# Side-chain swaps in a nanobody against LptE

The target was the LPS-assembly lipoprotein LptE of Pectobacterium atrosepticum.

Target sequence: CGFHLRGTTQVPAQLQTLVLDSSDPYGPLTRAVREQLRLSDVKIVDDATRQDIPSLRVLSSSETRDTVSIFQDGKTAEYQMVLTLQAQVLMPGEDIYPLSVTVFRTFFDNPLAALAKDAEQDIVRQEMREQAAQQLVRKLLTINGSQEVKNRLQSTDSPTAAKRS

Starting nanobody, numbered sequentially along the chain: EVQLVESGGGLVQAGGSLRLSCAASGFTDSAYETYWYRQAPGKQRVVVASIYSTDDTAYSNSVKGRFTISRDNAKNTVYLQMNSLKPEDTAVYYCARDTSLGIPEIEHWGQGTQVTVSS

The predicted pose of the binder on its target:
Amino acid sequence: CGFHLRGTTQVPAQLQTLVLDSSDPYGPLTRAVREQLRLSDVKIVDDATRQDIPSLRVLSSSETRDTVSIFQDGKTAEYQMVLTLQAQVLMPGEDIYPLSVTVFRTFFDNPLAALAKDAEQDIVRQEMREQAAQQLVRKLLTINGSQEVKNRLQSTDSPTAAKRS
Amino acid sequence: EVQLVESGGGLVQAGGSLRLSCAASGFTDSAYETYWYRQAPGKQRVVVASIYSTDDTAYSNSVKGRFTISRDNAKNTVYLQMNSLKPEDTAVYYCARDTSLGIPEIEHWGQGTQVTVSS
Repeated sequence: CGFHLRGTTQVPAQLQTLVLDSSDPYGPLTRAVREQLRLSDVKIVDDATRQDIPSLRVLSSSETRDTVSIFQDGKTAEYQMVLTLQAQVLMPGEDIYPLSVTVFRTFFDNPLAALAKDAEQDIVRQEMREQAAQQLVRKLLTINGSQEVKNRLQSTDSPTAAKRS
Repeated sequence: EVQLVESGGGLVQAGGSLRLSCAASGFTDSAYETYWYRQAPGKQRVVVASIYSTDDTAYSNSVKGRFTISRDNAKNTVYLQMNSLKPEDTAVYYCARDTSLGIPEIEHWGQGTQVTVSS
């Protein structure tokens, strides 16, 4: 899809500046989110007391690795790594929009490359974090992309049942 | 309240095709991710395909090139087109959608739809 079209990746005015909050602010996933925001020309503000701009809160993440299958030779297995990222956007006026993204990769275990396995998996984990961050930020921009900032999805009064985990 | 209903499973011979549907009700807008999982007998549930709000897709290596995930926002439905089916694709297939409240409701799997591929 193309920057040739120019209208498909623009940041809505209300999201050009936001507060980034995280349960693990120096962790690798939060750093990936921060980088994706910067790559999308979103300015991150340090002042958490600003109530006139949105805040993006990274709530939690999980990374798992599971065996999917073992081949007949017993020496080759397929593994799946899964990363789930949960976040919230708080818009001015106190509307809260939950966001989550799940990304996965599969790979085969090669016994002859056992010494390089941790390095390969670290590369895969880094790629998954970058994809999760990219998808999260694109999802954020989609929430406001074609909608005026005054129309907060037209949701009626939310019950008080909205809770974070 | 969102509900997901999987359909389209059945018995098919190896090499055949099926199209699964994941219909969402209680509805809402098009900006959600949908994931297809499968669980073979005695095995754990694994992800086989995903479609993101950006229309980006991902597939496990075991299905890449044979399965295609797509969505129809007007019908609030996500499809999994499964071609060149193999006996190892035999499983219960579940869809999961990122839904409200800040916690993915992956535990809302519905009953799934059985796919059985005979050799």

All structures and binding changes came from a model's prediction of each variant's interface, not from measurement.

## Design 1: Y52D + S100L

Tyr52 in the nanobody's CDR2 hydrogen-bonded to the backbone of LptE Thr102 and lay against Val103 and Gln135. Ser100 in CDR3 grazed target Pro98.

The design ranked far worse than the starting nanobody, which remained the reference. It had no reliable pose to interpret, but the short, charged aspartate probably could replace neither tyrosine's reach nor its ring surface.

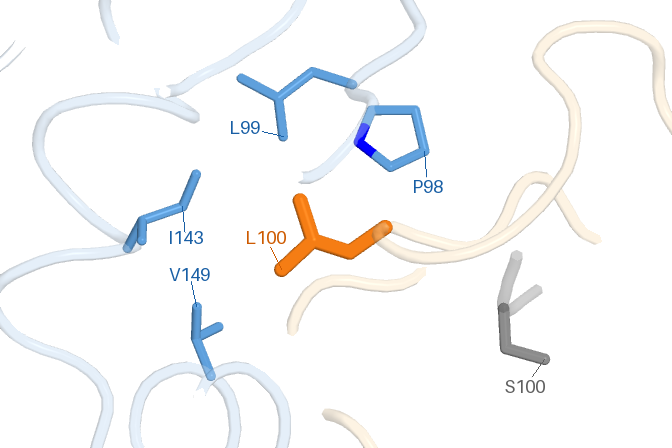
The S100L site with the earlier binder overlaid on the new pose, showing the old side chain in gray, the new in orange, and target Pro98, Leu99, Ile143 and Val149 in blue. Only one of the repeated predictions is pictured each time, with dashes for its possible hydrogen bonds; the description keeps to bonds found in a majority of the models.

## Design 2: Y52D + L101F + I103P

The same Tyr52 swap was joined by two in CDR3, where Leu101 brushed target Pro98 and Lys163, and Ile103 rested on Ser165.

Computed binding fell steeply, and the nanobody could not be placed with confidence. Loss of Tyr52 was the shared suspect in both designs, although it was never tested alone.

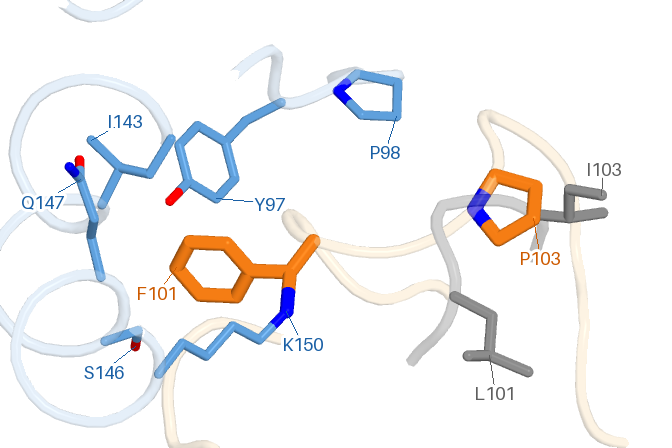
L101F + I103P in overlay, with target Tyr97, Pro98, Ile143 and Lys150.

## Design 3: E33D + S100L

Glu33 in CDR1 lay against target Lys139 and formed a salt bridge with it. Binder Ser100 had only its glancing contact with target Pro98.

The calculation favored this pair, and it became the reference. The shorter Asp33 kept the salt bridge, and Leu100 settled against target Leu99 and Ile143, while framework Gln44 lost contact with target Asp66. Covering two aliphatic side chains with leucine plausibly helped, though it had not rescued design 1 and Asp33 may have contributed.

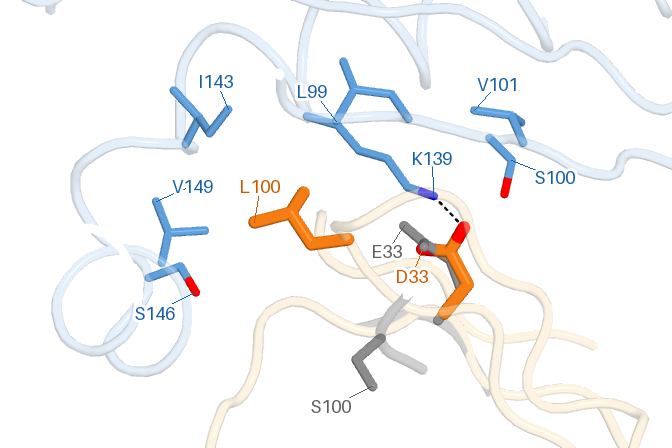
E33D + S100L in overlay, with target Leu99, Lys139 and Ile143.

## Design 4: D29F + Y32F + G102D

In CDR1, Asp29 sat near the like charge of target Glu148, and Tyr32 had no stable partner. Gly102 in CDR3 shared a backbone-to-backbone hydrogen bond with target Pro98.

Computed binding was essentially unchanged, so design 3 stayed the reference. In a shifted pose, Phe32 met target Arg152, while Phe29 and Asp102 made no lasting contact. CDR1 gained hydrogen bonds to target Glu148 and Ser155, but the Pro98 bond disappeared, as did one from binder Asp98 to target Ser100. Gains and losses may have cancelled.

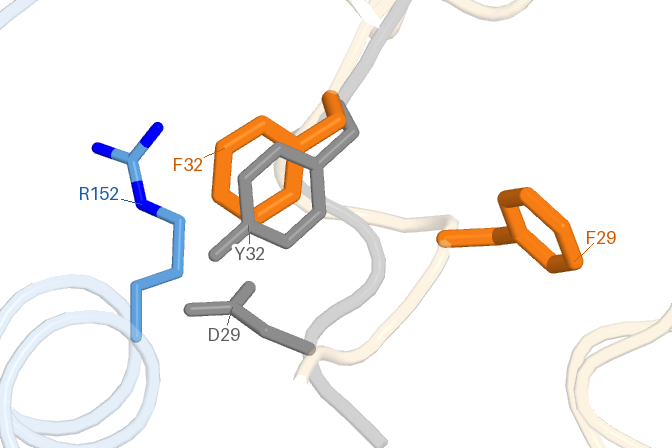
D29F + Y32F in overlay, with target Arg152.

## Design 5: F27N + Y35N + S53W

In CDR1, Phe27 had no steady contact, whereas Tyr35 leaned on target Thr102 and hydrogen-bonded to its backbone. Ser53 in CDR2 skimmed target Lys139.

This design underperformed the reference in silico. Asn35 hardly reached Thr102, Trp53 lay on target Arg138, and the pose moved. New hydrogen bonds formed to target Gln131 and Glu78, but binder Thr54 and Asp56 lost theirs to Gln135. Either the shortened side chain at 35 or the added bulk at 53 could have unsettled the fit.

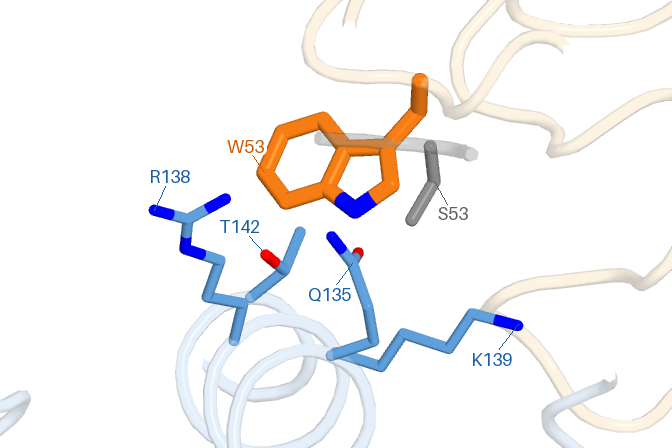
S53W with target Gln135, Arg138, Lys139 and Thr142.

## Design 6: D29F + S53D + G102D

In the reference, binder Asp29 lay near target Glu148, Ser53 lightly touched Lys139, and Gly102 bonded to the Pro98 backbone.

The combination was disfavored by the calculation. The pose shifted, with Phe29 grazing target Lys150, Asp53 against Lys139, and Asp102 hydrogen-bonded to Ser60 and Gln86. Binder Asp98 lost its bond to target Ser100 and, as in design 5, both CDR2 bonds to Gln135 were lost. Since design 4 had tolerated the other two swaps, S53D was the likeliest cause, although that design also carried Y32F.

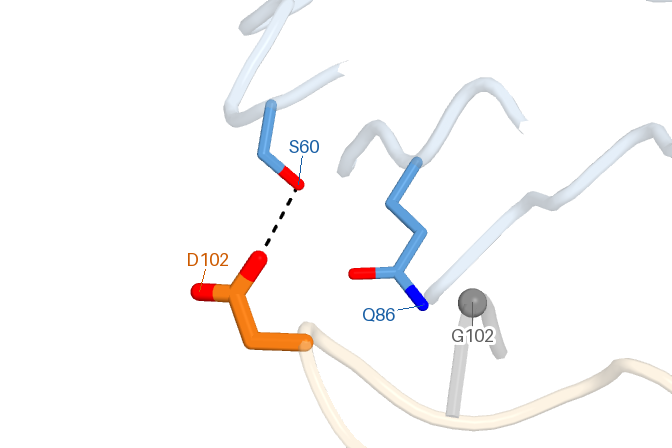
G102D in overlay, with target Ser60 and Gln86.

## Design 7: T54D + G102S + I103L

Thr54 in CDR2 hydrogen-bonded to Gln135 and rested against Arg138, both on a target helix. In CDR3, Gly102 held its bond to target Pro98, and Ile103 no longer had a steady partner.

Computed binding went up, and all three swaps were carried forward. Asp54 added a salt bridge to its contact with Arg138, and binder Asp98 paired with target Lys139. Ser102 gave up the Pro98 bond, and Leu103 only brushed target Gln86. Better charge matching along the basic helix seemed the best explanation, though no swap was isolated.

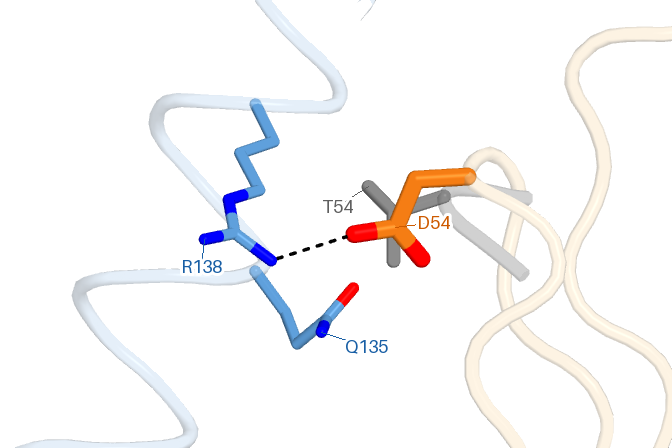
T54D with target Gln135 and Arg138.

## Design 8: F27I + Y59V + L101A

Binder Phe27 and Leu101 had no persistent contacts in the new reference, and Tyr59 in CDR2 just reached target Phe104.

The design ranked level with the reference and was not kept. Ile27 stayed free, Val59 still grazed Phe104, and Ala101 skimmed target Glu148. Contacts appeared elsewhere with target Phe104, Arg6 and Glu78, without a net predicted benefit. The three original side chains apparently carried little of the interface.

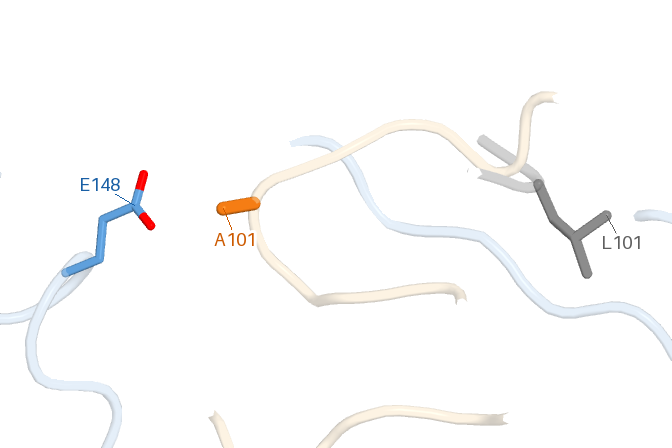
L101A in overlay, with target Glu148.

## Design 9: D33H + S50F + L103Q

Binder Asp33 formed the salt bridge to target Lys139. Ser50 in CDR2 and Leu103 in CDR3 made marginal contacts with target Phe104 and Gln86, respectively.

The calculation strongly disfavored the design and gave no dependable pose. Histidine removed a negative charge facing Lys139, and phenylalanine may have crowded Phe104, but neither effect could be separated from L103Q.

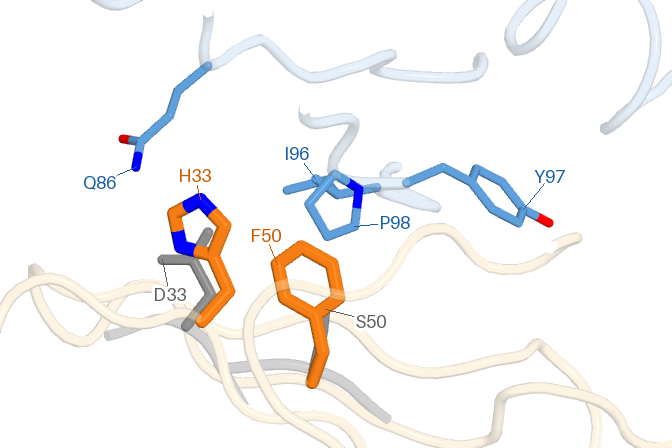
D33H + S50F in overlay, with target Gln86, Ile96, Tyr97 and Pro98.

## Design 10: D55G + S102D + L103P

Neither Asp55 in CDR2 nor Ser102 in CDR3 had a regular partner, and Leu103 merely brushed target Gln86.

The design ranked far below the reference, with its placement uncertain. The old contacts did not explain this. Glycine loosens a backbone and proline restricts it, so altered loop shapes were one possibility.

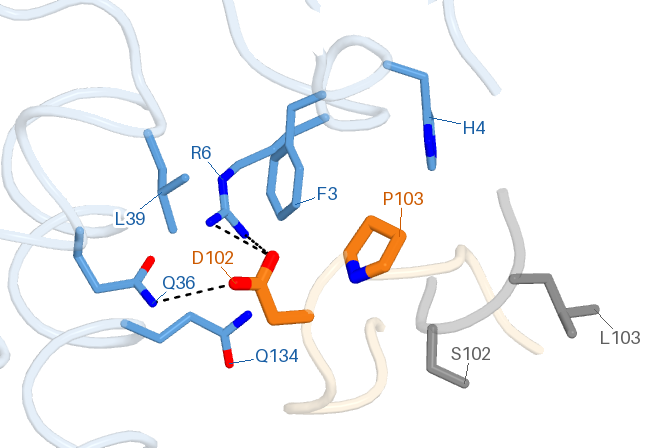
S102D + L103P in overlay, with target Phe3, His4, Arg6 and Gln36.

## Design 11: Y59W + L103T

Both binder residues touched the target only lightly, Tyr59 at Phe104 and Leu103 at Gln86.

Computed binding dropped sharply, and no trustworthy pose emerged. Valine had been tolerated at 59, so tryptophan may have been too large. Alternatively, CDR3 may have depended on a larger aliphatic residue at 103.

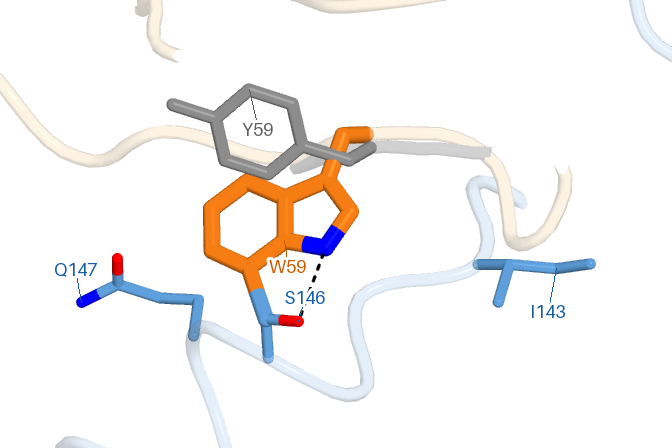
Y59W in overlay, with target Ile143, Ser146 and Gln147.

## Design 12: A31H + D33L + L101Q

In CDR1, Ala31 grazed target Lys139 and Thr142, and Asp33 paired with Lys139. Leu101 in CDR3 had no steady contact.

This set underperformed by a wide margin in silico, leaving the pose unresolved. As in design 9, the acid at 33 was gone, which suggested that its salt bridge mattered, though other swaps accompanied it both times.

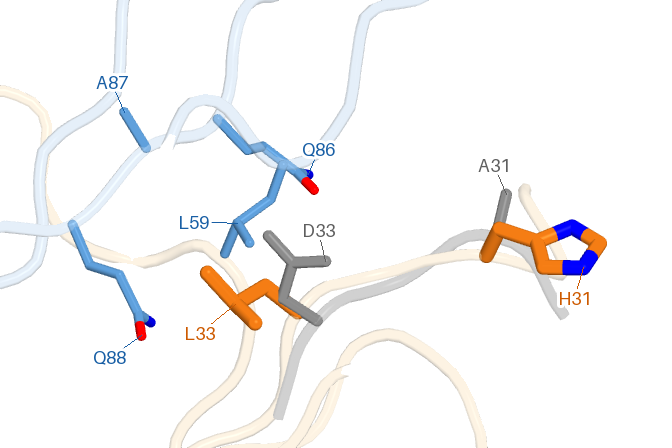
A31H + D33L in overlay, with target Leu59, Gln86, Ala87 and Gln88.

## Design 13: A31L + P104K + E107F

Binder Ala31 sat at the edge of target Lys139 and Thr142. In CDR3, Pro104 skimmed target Gln86, and Glu107 had no stable partner.

The design outperformed the reference in silico and replaced it. Leu31 lightly touched target Lys139, Thr142, Ile143, Ser146 and Val149. Phe107 grazed target Thr102, and Lys104 made no lasting contact. In the framework, Gln44 regained target Asp66, while Val47 lost its packing against Gln80. Broader nonpolar coverage may have helped, but these light contacts singled out no swap.

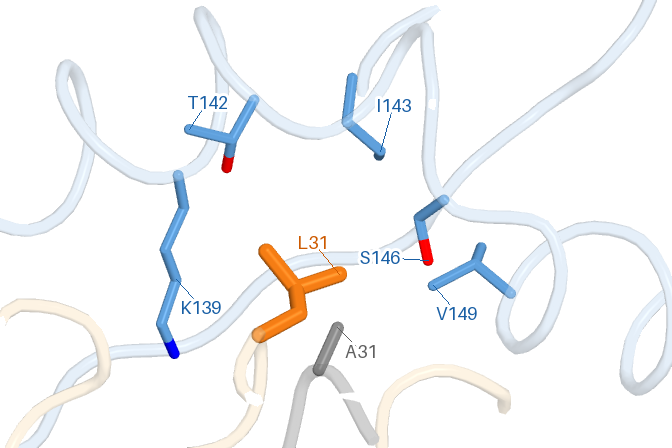
A31L with target Lys139, Thr142, Ile143, Ser146 and Val149.

## Design 14: Y32E + D56N

Tyr32 in CDR1 had no steady contact, and Asp56 in CDR2 by now only brushed target Gln131 and Gln135.

Computed binding held about steady, and the reference was retained. Glu32 formed a salt bridge with target Arg152, Asn56 grazed Gln134 and Gln135, and contacts appeared at target Asn151 and Ser155. However, binder Asp54 lost its bridge to Arg138, and Asn61 lost a bond to the backbone of target Thr106. The exchange appeared roughly even.

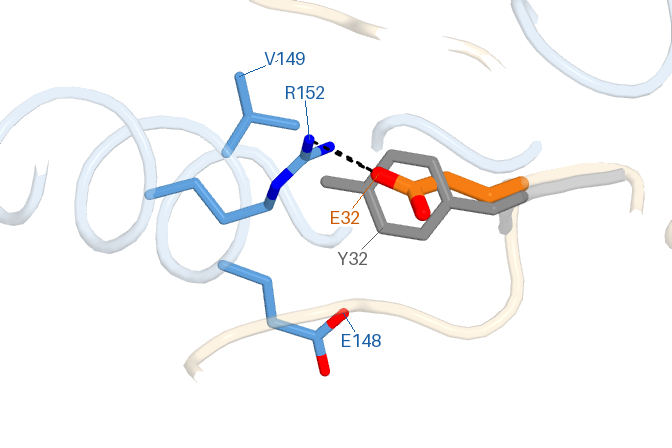
Y32E with target Glu148, Val149 and Arg152.

## What the predictions favored

Design 13 was the best overall, carrying A31L + E33D + T54D + S100L + G102S + I103L + P104K + E107F. It ranked far better than the start, and its interface was predicted with moderate confidence.

Final sequence: EVQLVESGGGLVQAGGSLRLSCAASGFTDSLYDTYWYRQAPGKQRVVVASIYSDDDTAYSNSVKGRFTISRDNAKNTVYLQMNSLKPEDTAVYYCARDTLLSLKEIFHWGQGTQVTVSS

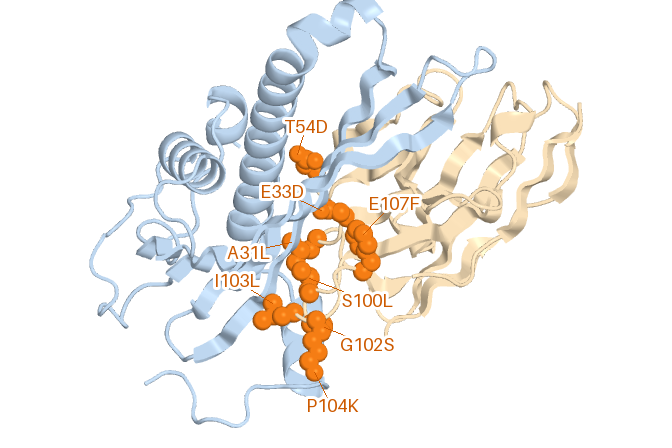
The whole final complex, with LptE in pale blue, the nanobody in pale orange, and side chains that differ from the start as orange spheres.

The predictions favored acidic side chains facing LptE's basic helix, with binder Asp33 and Asp98 at Lys139 and Asp54 at Arg138. They also favored designs with leucine at binder positions 100 and 31, beside target Leu99 and Ile143.

Along the target's strands, the best designs kept Tyr35 and Tyr52, both long enough to hydrogen-bond to the Thr102 backbone. Small nonpolar residues, binder Val46, Val47 and Ala58, covered target Val68 and Phe104, while the polar framework residue Asn61 bonded to Thr106.

Designs were disfavored when they removed either of those tyrosines or the acid at 33, replaced Ser53, added bulk at 50 or 59, or put proline or a polar residue at 103. These cautions were inferred from combined swaps. Extra contacts around target Glu148 and Arg152 brought no net predicted gain when established bonds were lost elsewhere.